# Design review: a nanobody against an Orientia tsutsugamushi integrase domain protein

The surface covered by this nanobody consisted of β-strands and a neighbouring helix, with isoleucine, leucine and tyrosine side chains set among charged ones. It belonged to the integrase DNA-binding domain-containing protein of Orientia tsutsugamushi. All structures and outcomes here were computed predictions, and none was measured in a laboratory.

Target sequence, possibly a single domain: MPVKVFKFTQSALNEIKVPTKEEKIIKCRDIIQRNLLWIISYTGFRRFYLGINIGGIYYKIKIGDSPDLTVAKARKKIQQLKRDIANGINPMDERRKINKEREKKERRGLN

Starting nanobody: QVQLVESGGGMVQPGGSLRLSCAASGFTFRGLLLSWVRRAPGKGPEWVSTIIGYDGSTSYAESVEGRFTISRDNAKNTLYLQMNSLKPEDTALYYCAKITFGGSGGPRIYWGQGTQVTVSS

Predicted starting complex, target first:
């Protein structure tokens, strides 16, 4: 099924009809936050997801149920998760050891 | 040193269950995405499940949702995948994965050696 792309608002999402069992799901993607997905299933569940490619693998990470998580909060949560993924924060046990390992691994043909 | 060691794979009949474990060392499960990824024979890697370190929320590929459960034990620094109602198409080498960024070099995925799951009659 094609993905519906538009500016998310709660009213716009409320207008999306529950899909049939044969259709299974309807997927929507926000034009403001490009990685933000909203999916409604034929059972009536409505969920926000982060859809992102990491290392050549596509992840679809649930970030909350609609409408309990608002569109605005979903966008903010996506921004936080993207920052965490982009920064690649290693658990900071020993800064000296981590810096040495990071420099070594950065030299392995990543460009 | 960061290490990920998967275990718990094996051979099982369709409809059976297995629990995979991933022991992590060299980092804690704080604030990051921890995932299971699988590679079936002759195919590329496929995302299976992710748990978010912040709030423990979980996500699953459509092909496994309802049958698999990801969880973690922060005290043991261990990630789990409970696999129920296994099907032949679940046959694959299963990896736990951590994503890190090496500064200027962009993101990298760290993988263990994997643990083989085989579902056959």
């Amino acid at each position: 099924m094609p993905v519906k792309v538009f500016k998310f608002t709660q009213s716009a999402l409320n207008e999306i009809k529950v899909p049939t069992k044969e259709e299974k799901i309807i997927k929507c993607r926000d034009i403001i936050q490009r990685n933000l997905l909203w999916i409604i299933s034929y059972t009536g569940f409505r969920r926000f997801y982060l859809g992102i490619n990491i290392g050549g693998i596509y992840y679809k990470i649930k970030i909350g149920d609609s409408p309990d998580l608002t569109v605005a909060k979903a966008r903010k949560k996506i921004q936080q998760l993207k920052r965490d993924i982009a920064n690649g924060i290693n658990p900071m046990d020993e800064r000296r050891k981590i810096n040495k390992e990071r420099e070594k691994k950065e030299r392995r043909g990543l460009n | 040193q960061v290490q990920l060691v998967e275990s718990g794979g094996g051979m099982v009949q369709p409809g059976g269950s297995l629990r995979l474990s991933c022991a992590a060392s060299g980092f804690t499960f704080r604030g990051l995405l921890l995932s299971w990824v699988r590679r079936a024979p002759g195919k590329g890697p496929e995302w299976v499940s992710t748990i978010i370190g912040y709030d423990g929320s979980t996500s699953y590929a459509e092909s496994v949702e309802g049958r698999f459960t990801i969880s973690r034990d922060n005290a043991k620094n261990t990630l789990y995948l409970q696999m129920n109602s296994l099907k032949p198409e679940d046959t694959a080498l299963y990896y736990c994965a951590k994503i890190t960024f090496g500064g200027s070099g962009g993101p990298r995925i760290y993988w263990g050696q994997g643990t083989q799951v085989t579902v056959s009659s």

Numbering runs sequentially along each chain, without an antibody scheme. At the start, the binder's framework residues V37, P45 and W111 lay against target I57, and binder W47 against target Y59 and K60. CDR2 spanned target I61 and the helix, CDR1 reached target I85, and CDR3 touched both strand and helix. Each variant was built from the best design so far, called the working design, and compared with it.

## CDR1 and CDR3 around the strands and helix

With L to F at position 32 applied to CDR1, binding was predicted to stay flat. The leucine had no stable partner, whereas the phenylalanine reached target G88 and I89 at the end of the helix in a shifted pose. This added contact brought no evident benefit, and the change was not kept.

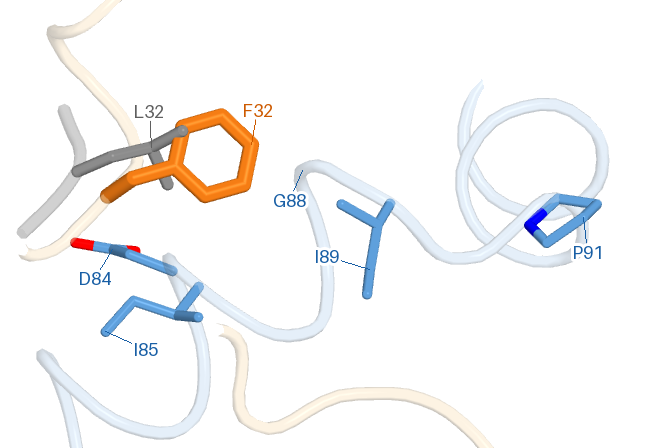
L to F at position 32 near target I85, G88 and I89, with the old side chain gray, the new one orange and target residues blue. Each close-up shows one of several predicted models, with close polar atoms joined by dashes; the text goes by what most predictions agree on, which may be fewer bonds.

When I to V at position 99 and G to T at position 106 were introduced into CDR3, predicted binding stayed about the same. The shorter valine held target I54 but lost Y59, and position 106 made no lasting contact either way. The pose moved and binder T50 left target I61. The starting design remained the working design.

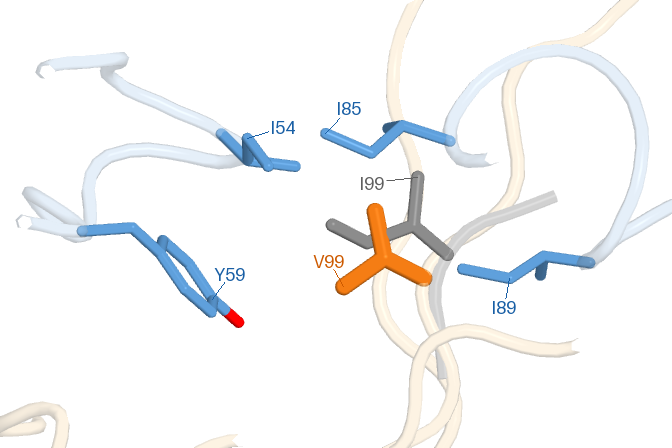
I to V at position 99, with target I54, Y59, I85 and I89.

G to R at position 26 and G to Y at position 106 left the binder about equally potent in the prediction. In CDR1, G26 had only grazed target D93, and neither new side chain found a steady partner. As the pose shifted, binder P107 met target I52 while binder L33 lost target I85. Neither change was retained.

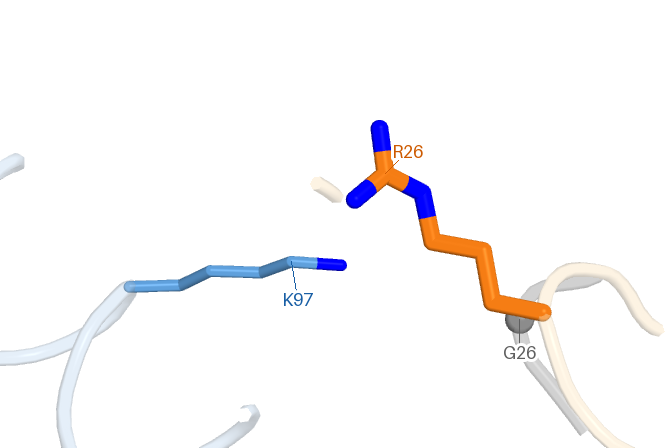
G to R at position 26, with target K97 and the old binder overlaid on the new pose.

## CDR2 and CDR1 around target Y59 and I61

Given I to W at position 52 in CDR2, predicted binding dropped sharply. The isoleucine had rested against target I61 on a strand and L81 on the helix, but with tryptophan the binder could not be placed reliably. The indole was probably too bulky for that space, and the change was discarded.

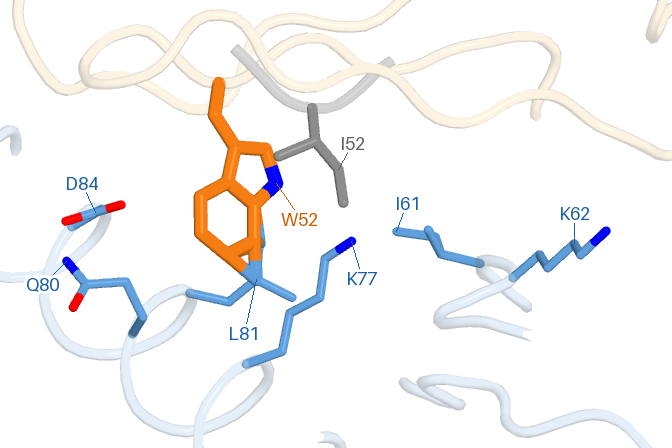
I to W at position 52, with target residues including I61, K77, L81 and D84.

Computationally, the binder carrying T to H at position 28 bound comparably to the working design. This CDR1 threonine had only brushed target P91, and the histidine held no contact in the shifted pose. The position seemed peripheral, and threonine stayed.

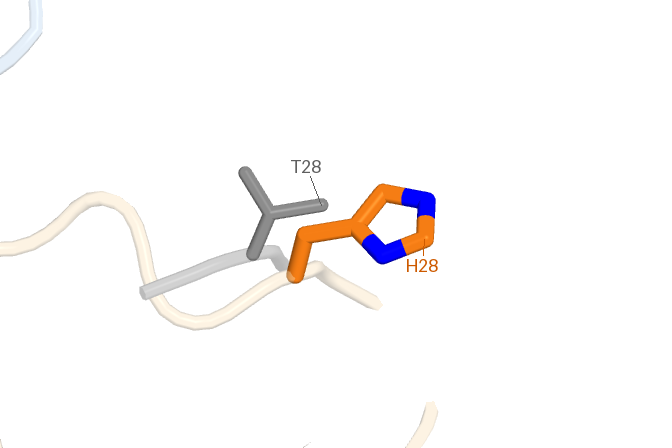
T to H at position 28, with the old binder overlaid on the new pose and no target residue near enough to draw.

With T to F at position 50 and Y to H at position 54 applied to CDR2, binding was expected to stay level. The phenylalanine added target Y59 to the threonine's contact with I61, while the histidine lost the tyrosine's packing and hydrogen bond with target D84. Gain and loss may have cancelled, although the binder also adopted a different pose. The pair was set aside.

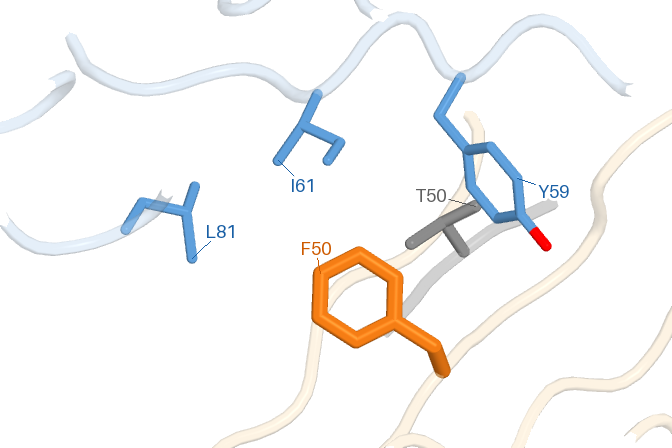
T to F at position 50, with target Y59, I61 and L81.

When S to P at position 35 was introduced at the end of CDR1, predicted binding weakened. Proline sat against target Y59, which serine had only skimmed, but the pose shifted and binder T50 lost target I61. Proline restricts the backbone and lacks an amide hydrogen, so it may have distorted the nanobody's own strand. Serine was kept.

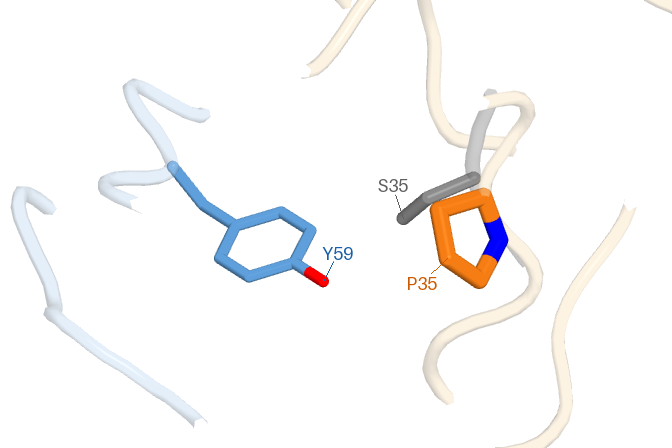
S to P at position 35, beside target Y59.

## CDR3 and CDR2 across the hydrophobic strands

I to S at position 52 and I to A at position 109 left modelled potency about unchanged. Serine gave up target I61 and L81, while alanine in CDR3 still reached target I54. The binder resettled with its S35 and V37 against target Y59, and its S59 moved a hydrogen bond from the backbone of target K62 to that of K60. Smaller residues appeared tolerable here, but the pair was not adopted.

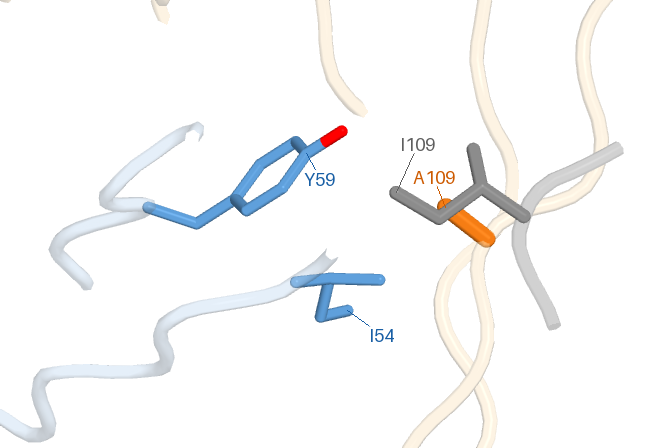
I to A at position 109, with target I54 and Y59 and the old binder overlaid on the new pose.

Given P to W at position 107 in CDR3, predicted binding rose. Proline had made no steady contact in the working design. Tryptophan lay against target L50, I52 and I54 on the strand, K82 on the helix and N35 in a loop, and it also hydrogen-bonded to N35. Its broad ring probably filled a largely hydrophobic hollow between strand and helix. In the adjusted pose, binder L32 gained target I85 and binder V37 gained target Y59, while binder I52 lost target L81. This variant became the working design.

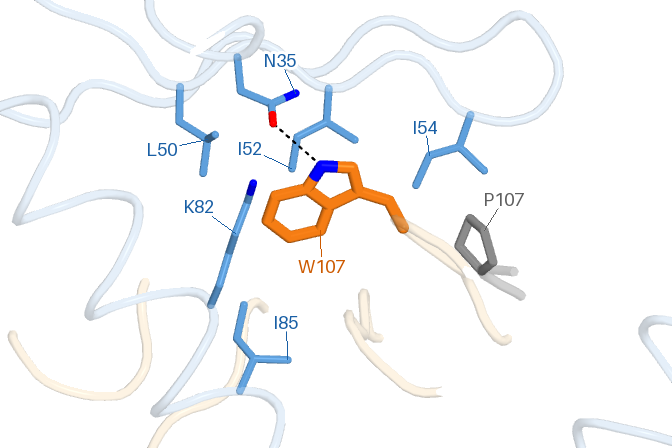
P to W at position 107, with target N35, L50, I52, I54, K82 and I85 and the old binder overlaid on the new pose.

Computationally, the binder carrying I to W at position 109 bound less well than the working design. Isoleucine had by now been touching target I54 and Y59. Tryptophan kept I54 but traded Y59 for target R107, and binder I52 regained target L81 as the pose moved. The large ring may have pushed the binder into a poorer fit, and it was not kept.

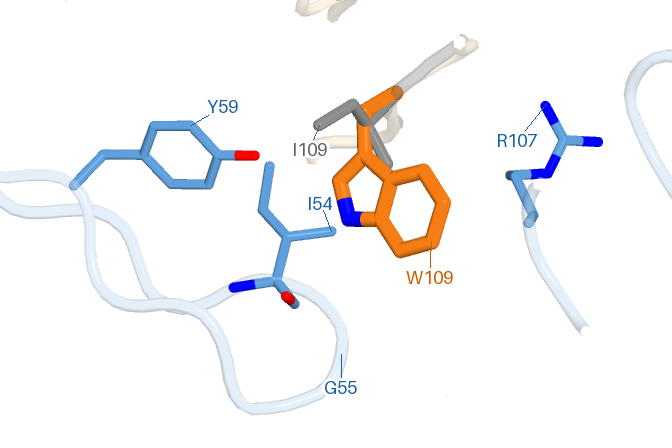
I to W at position 109, with target I54, G55, Y59 and R107 and the old binder overlaid on the new pose.

With I to T at position 52 and I to A at position 109 applied, binding was predicted to go up. Threonine only grazed target I61, where isoleucine had packed. Alanine kept target I54 but released Y59, which binder S35 now contacted. Less bulk may have let the surfaces settle together, though neither change could be credited alone. The similar pair with serine had been neutral, so the difference could have come from threonine or from the presence of binder W107. Both changes were carried forward.

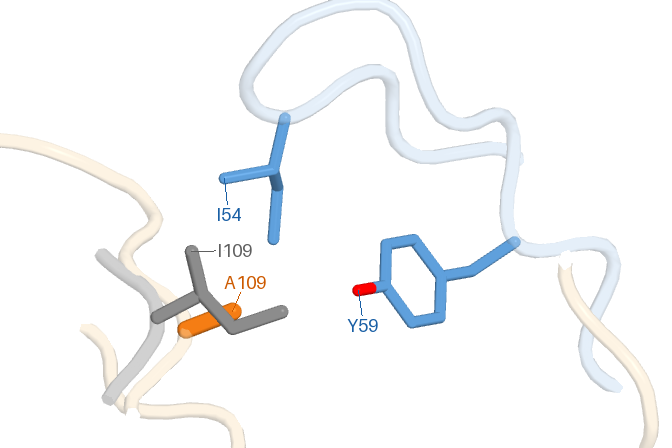
I to A at position 109, beside target I54 and Y59.

## The CDR loops along the helix

When Y to W at position 54 and G to F at position 56 were introduced into CDR2, modelled binding weakened. Tyrosine had lain against target D84, whereas tryptophan met target L81, and position 56 had no stable partner in either form. The pose shifted and binder S59 lost target I61. The cost could not be assigned to one change, and the pair was dropped.

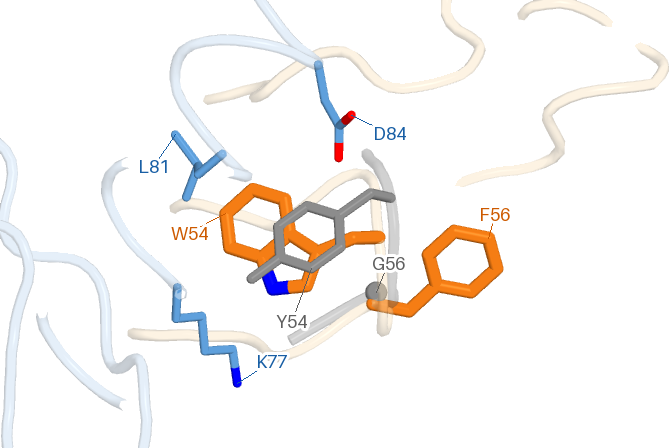
Y to W at position 54 and G to F at position 56, with target K77, L81 and D84.

G to D at position 53 and W to P at position 107 rendered the binder far less potent in the prediction. Proline retained target I52 and I54 but lost the tryptophan's reach to L50, K82 and I85. Position 53 had no steady contact before or after, yet CDR2 rearranged its contacts: binder Y54 bonded to the backbone of target K62, and binder S59 left target I61 and K62 for Y49 and K60. Given the tryptophan's earlier gain, its removal was the likely cause, although the aspartate may have contributed. The working design stood.

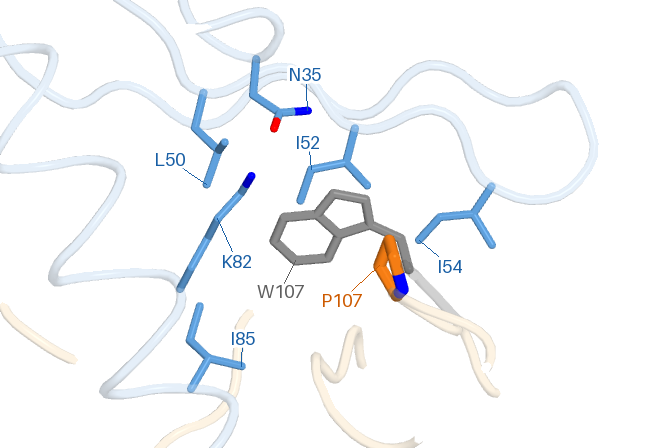
W to P at position 107, with target N35, L50, I52, I54, K82 and I85.

Given F to L at position 29 and L to S at position 32, both in CDR1, predicted binding stayed level. Position 29 had no lasting contact either way, serine lost the leucine's contact with target G88, and binder V37 gained target I57. The G88 contact seemed to matter little, and the variant was not adopted.

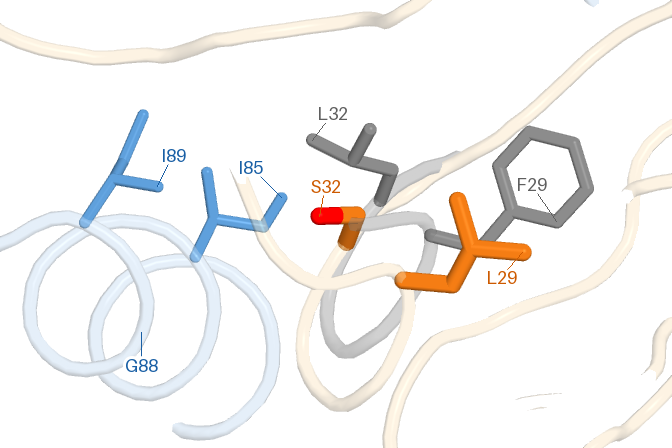
L to S at position 32 and F to L at position 29, with target I85, G88 and I89.

Computationally, the binder carrying D to Y at position 55 and I to G at position 99 bound far less well than the working design, and no dependable pose emerged. The aspartate had formed a salt bridge with target K77, and the isoleucine had covered target I54 and Y59. Tyrosine removed the charge and glycine the hydrophobic side chain, so either loss, or both, could have been responsible. The pair was rejected.

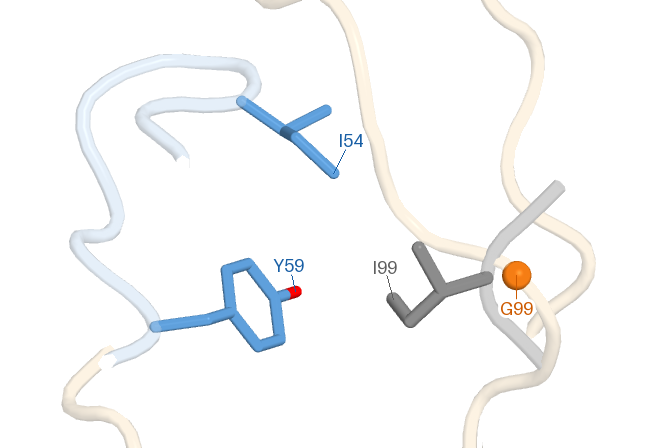
I to G at position 99, with target I54 and Y59 and the variant overlaid on the earlier design's pose.

With L to S at position 32 and G to F at position 56 applied, binding was predicted to go up. Serine exchanged the leucine's contact with target G88 for a light touch on I85, and position 56 still had no steady partner. Binder F101 gained target I85, and binder S59 left target I61 and K62 to hydrogen-bond with the K60 backbone. These contacts did not clearly explain the gain, and each change had appeared earlier in another pair without benefit. Both were kept.

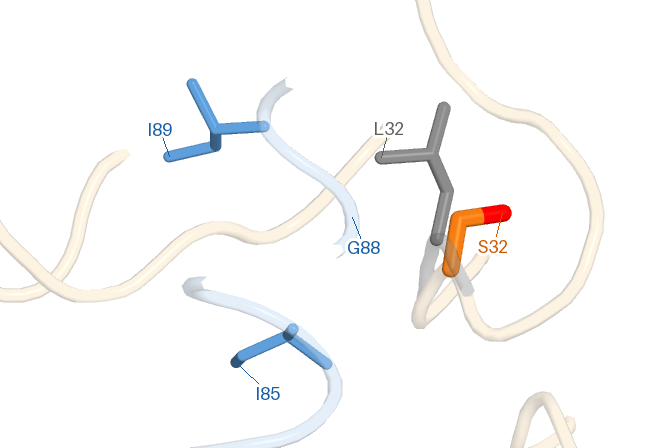
L to S at position 32, with target I85, G88 and I89.

## The whole interface

That variant was the best overall, with a confidently modelled interface and predicted binding far better than the start. It carried L to S at position 32, I to T at 52, G to F at 56, P to W at 107 and I to A at 109.

Final sequence: QVQLVESGGGMVQPGGSLRLSCAASGFTFRGSLLSWVRRAPGKGPEWVSTITGYDFSTSYAESVEGRFTISRDNAKNTLYLQMNSLKPEDTALYYCAKITFGGSGGWRAYWGQGTQVTVSS

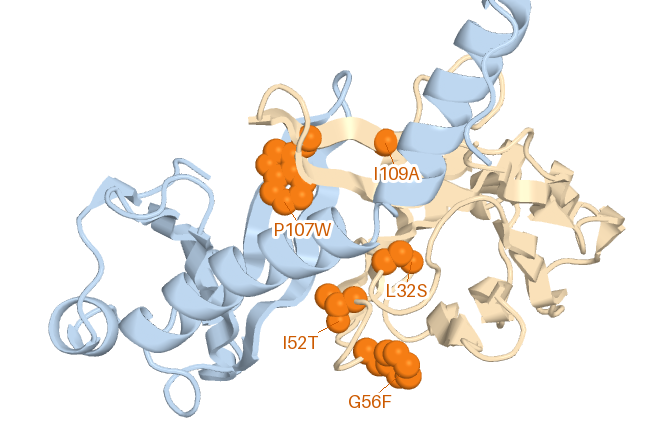
The final complex, with the target pale blue, the binder pale orange and the side chains that differ from the start as orange spheres.

The predictions most clearly favored tryptophan at binder position 107, bridging target L50, I52 and I54 to the helix at K82 and I85. Around it, the favored design kept hydrophobic side chains: binder I99 on target I54 and Y59, binder L33 and F101 on target I85, and framework V37, P45, W47 and W111 over target I57 and Y59. It also kept binder Y54 against target D84 and the acidic binder D55 opposite target K77, although none of these retained residues was tested alone.

The predictions also favored the smaller threonine and alanine as a pair at binder positions 52 and 109, and serine at 32 together with phenylalanine at 56. They disfavored tryptophan at 52 or 109, proline at 35, tryptophan at 54 combined with phenylalanine at 56, and the joint loss of the charge at 55 and the side chain at 99.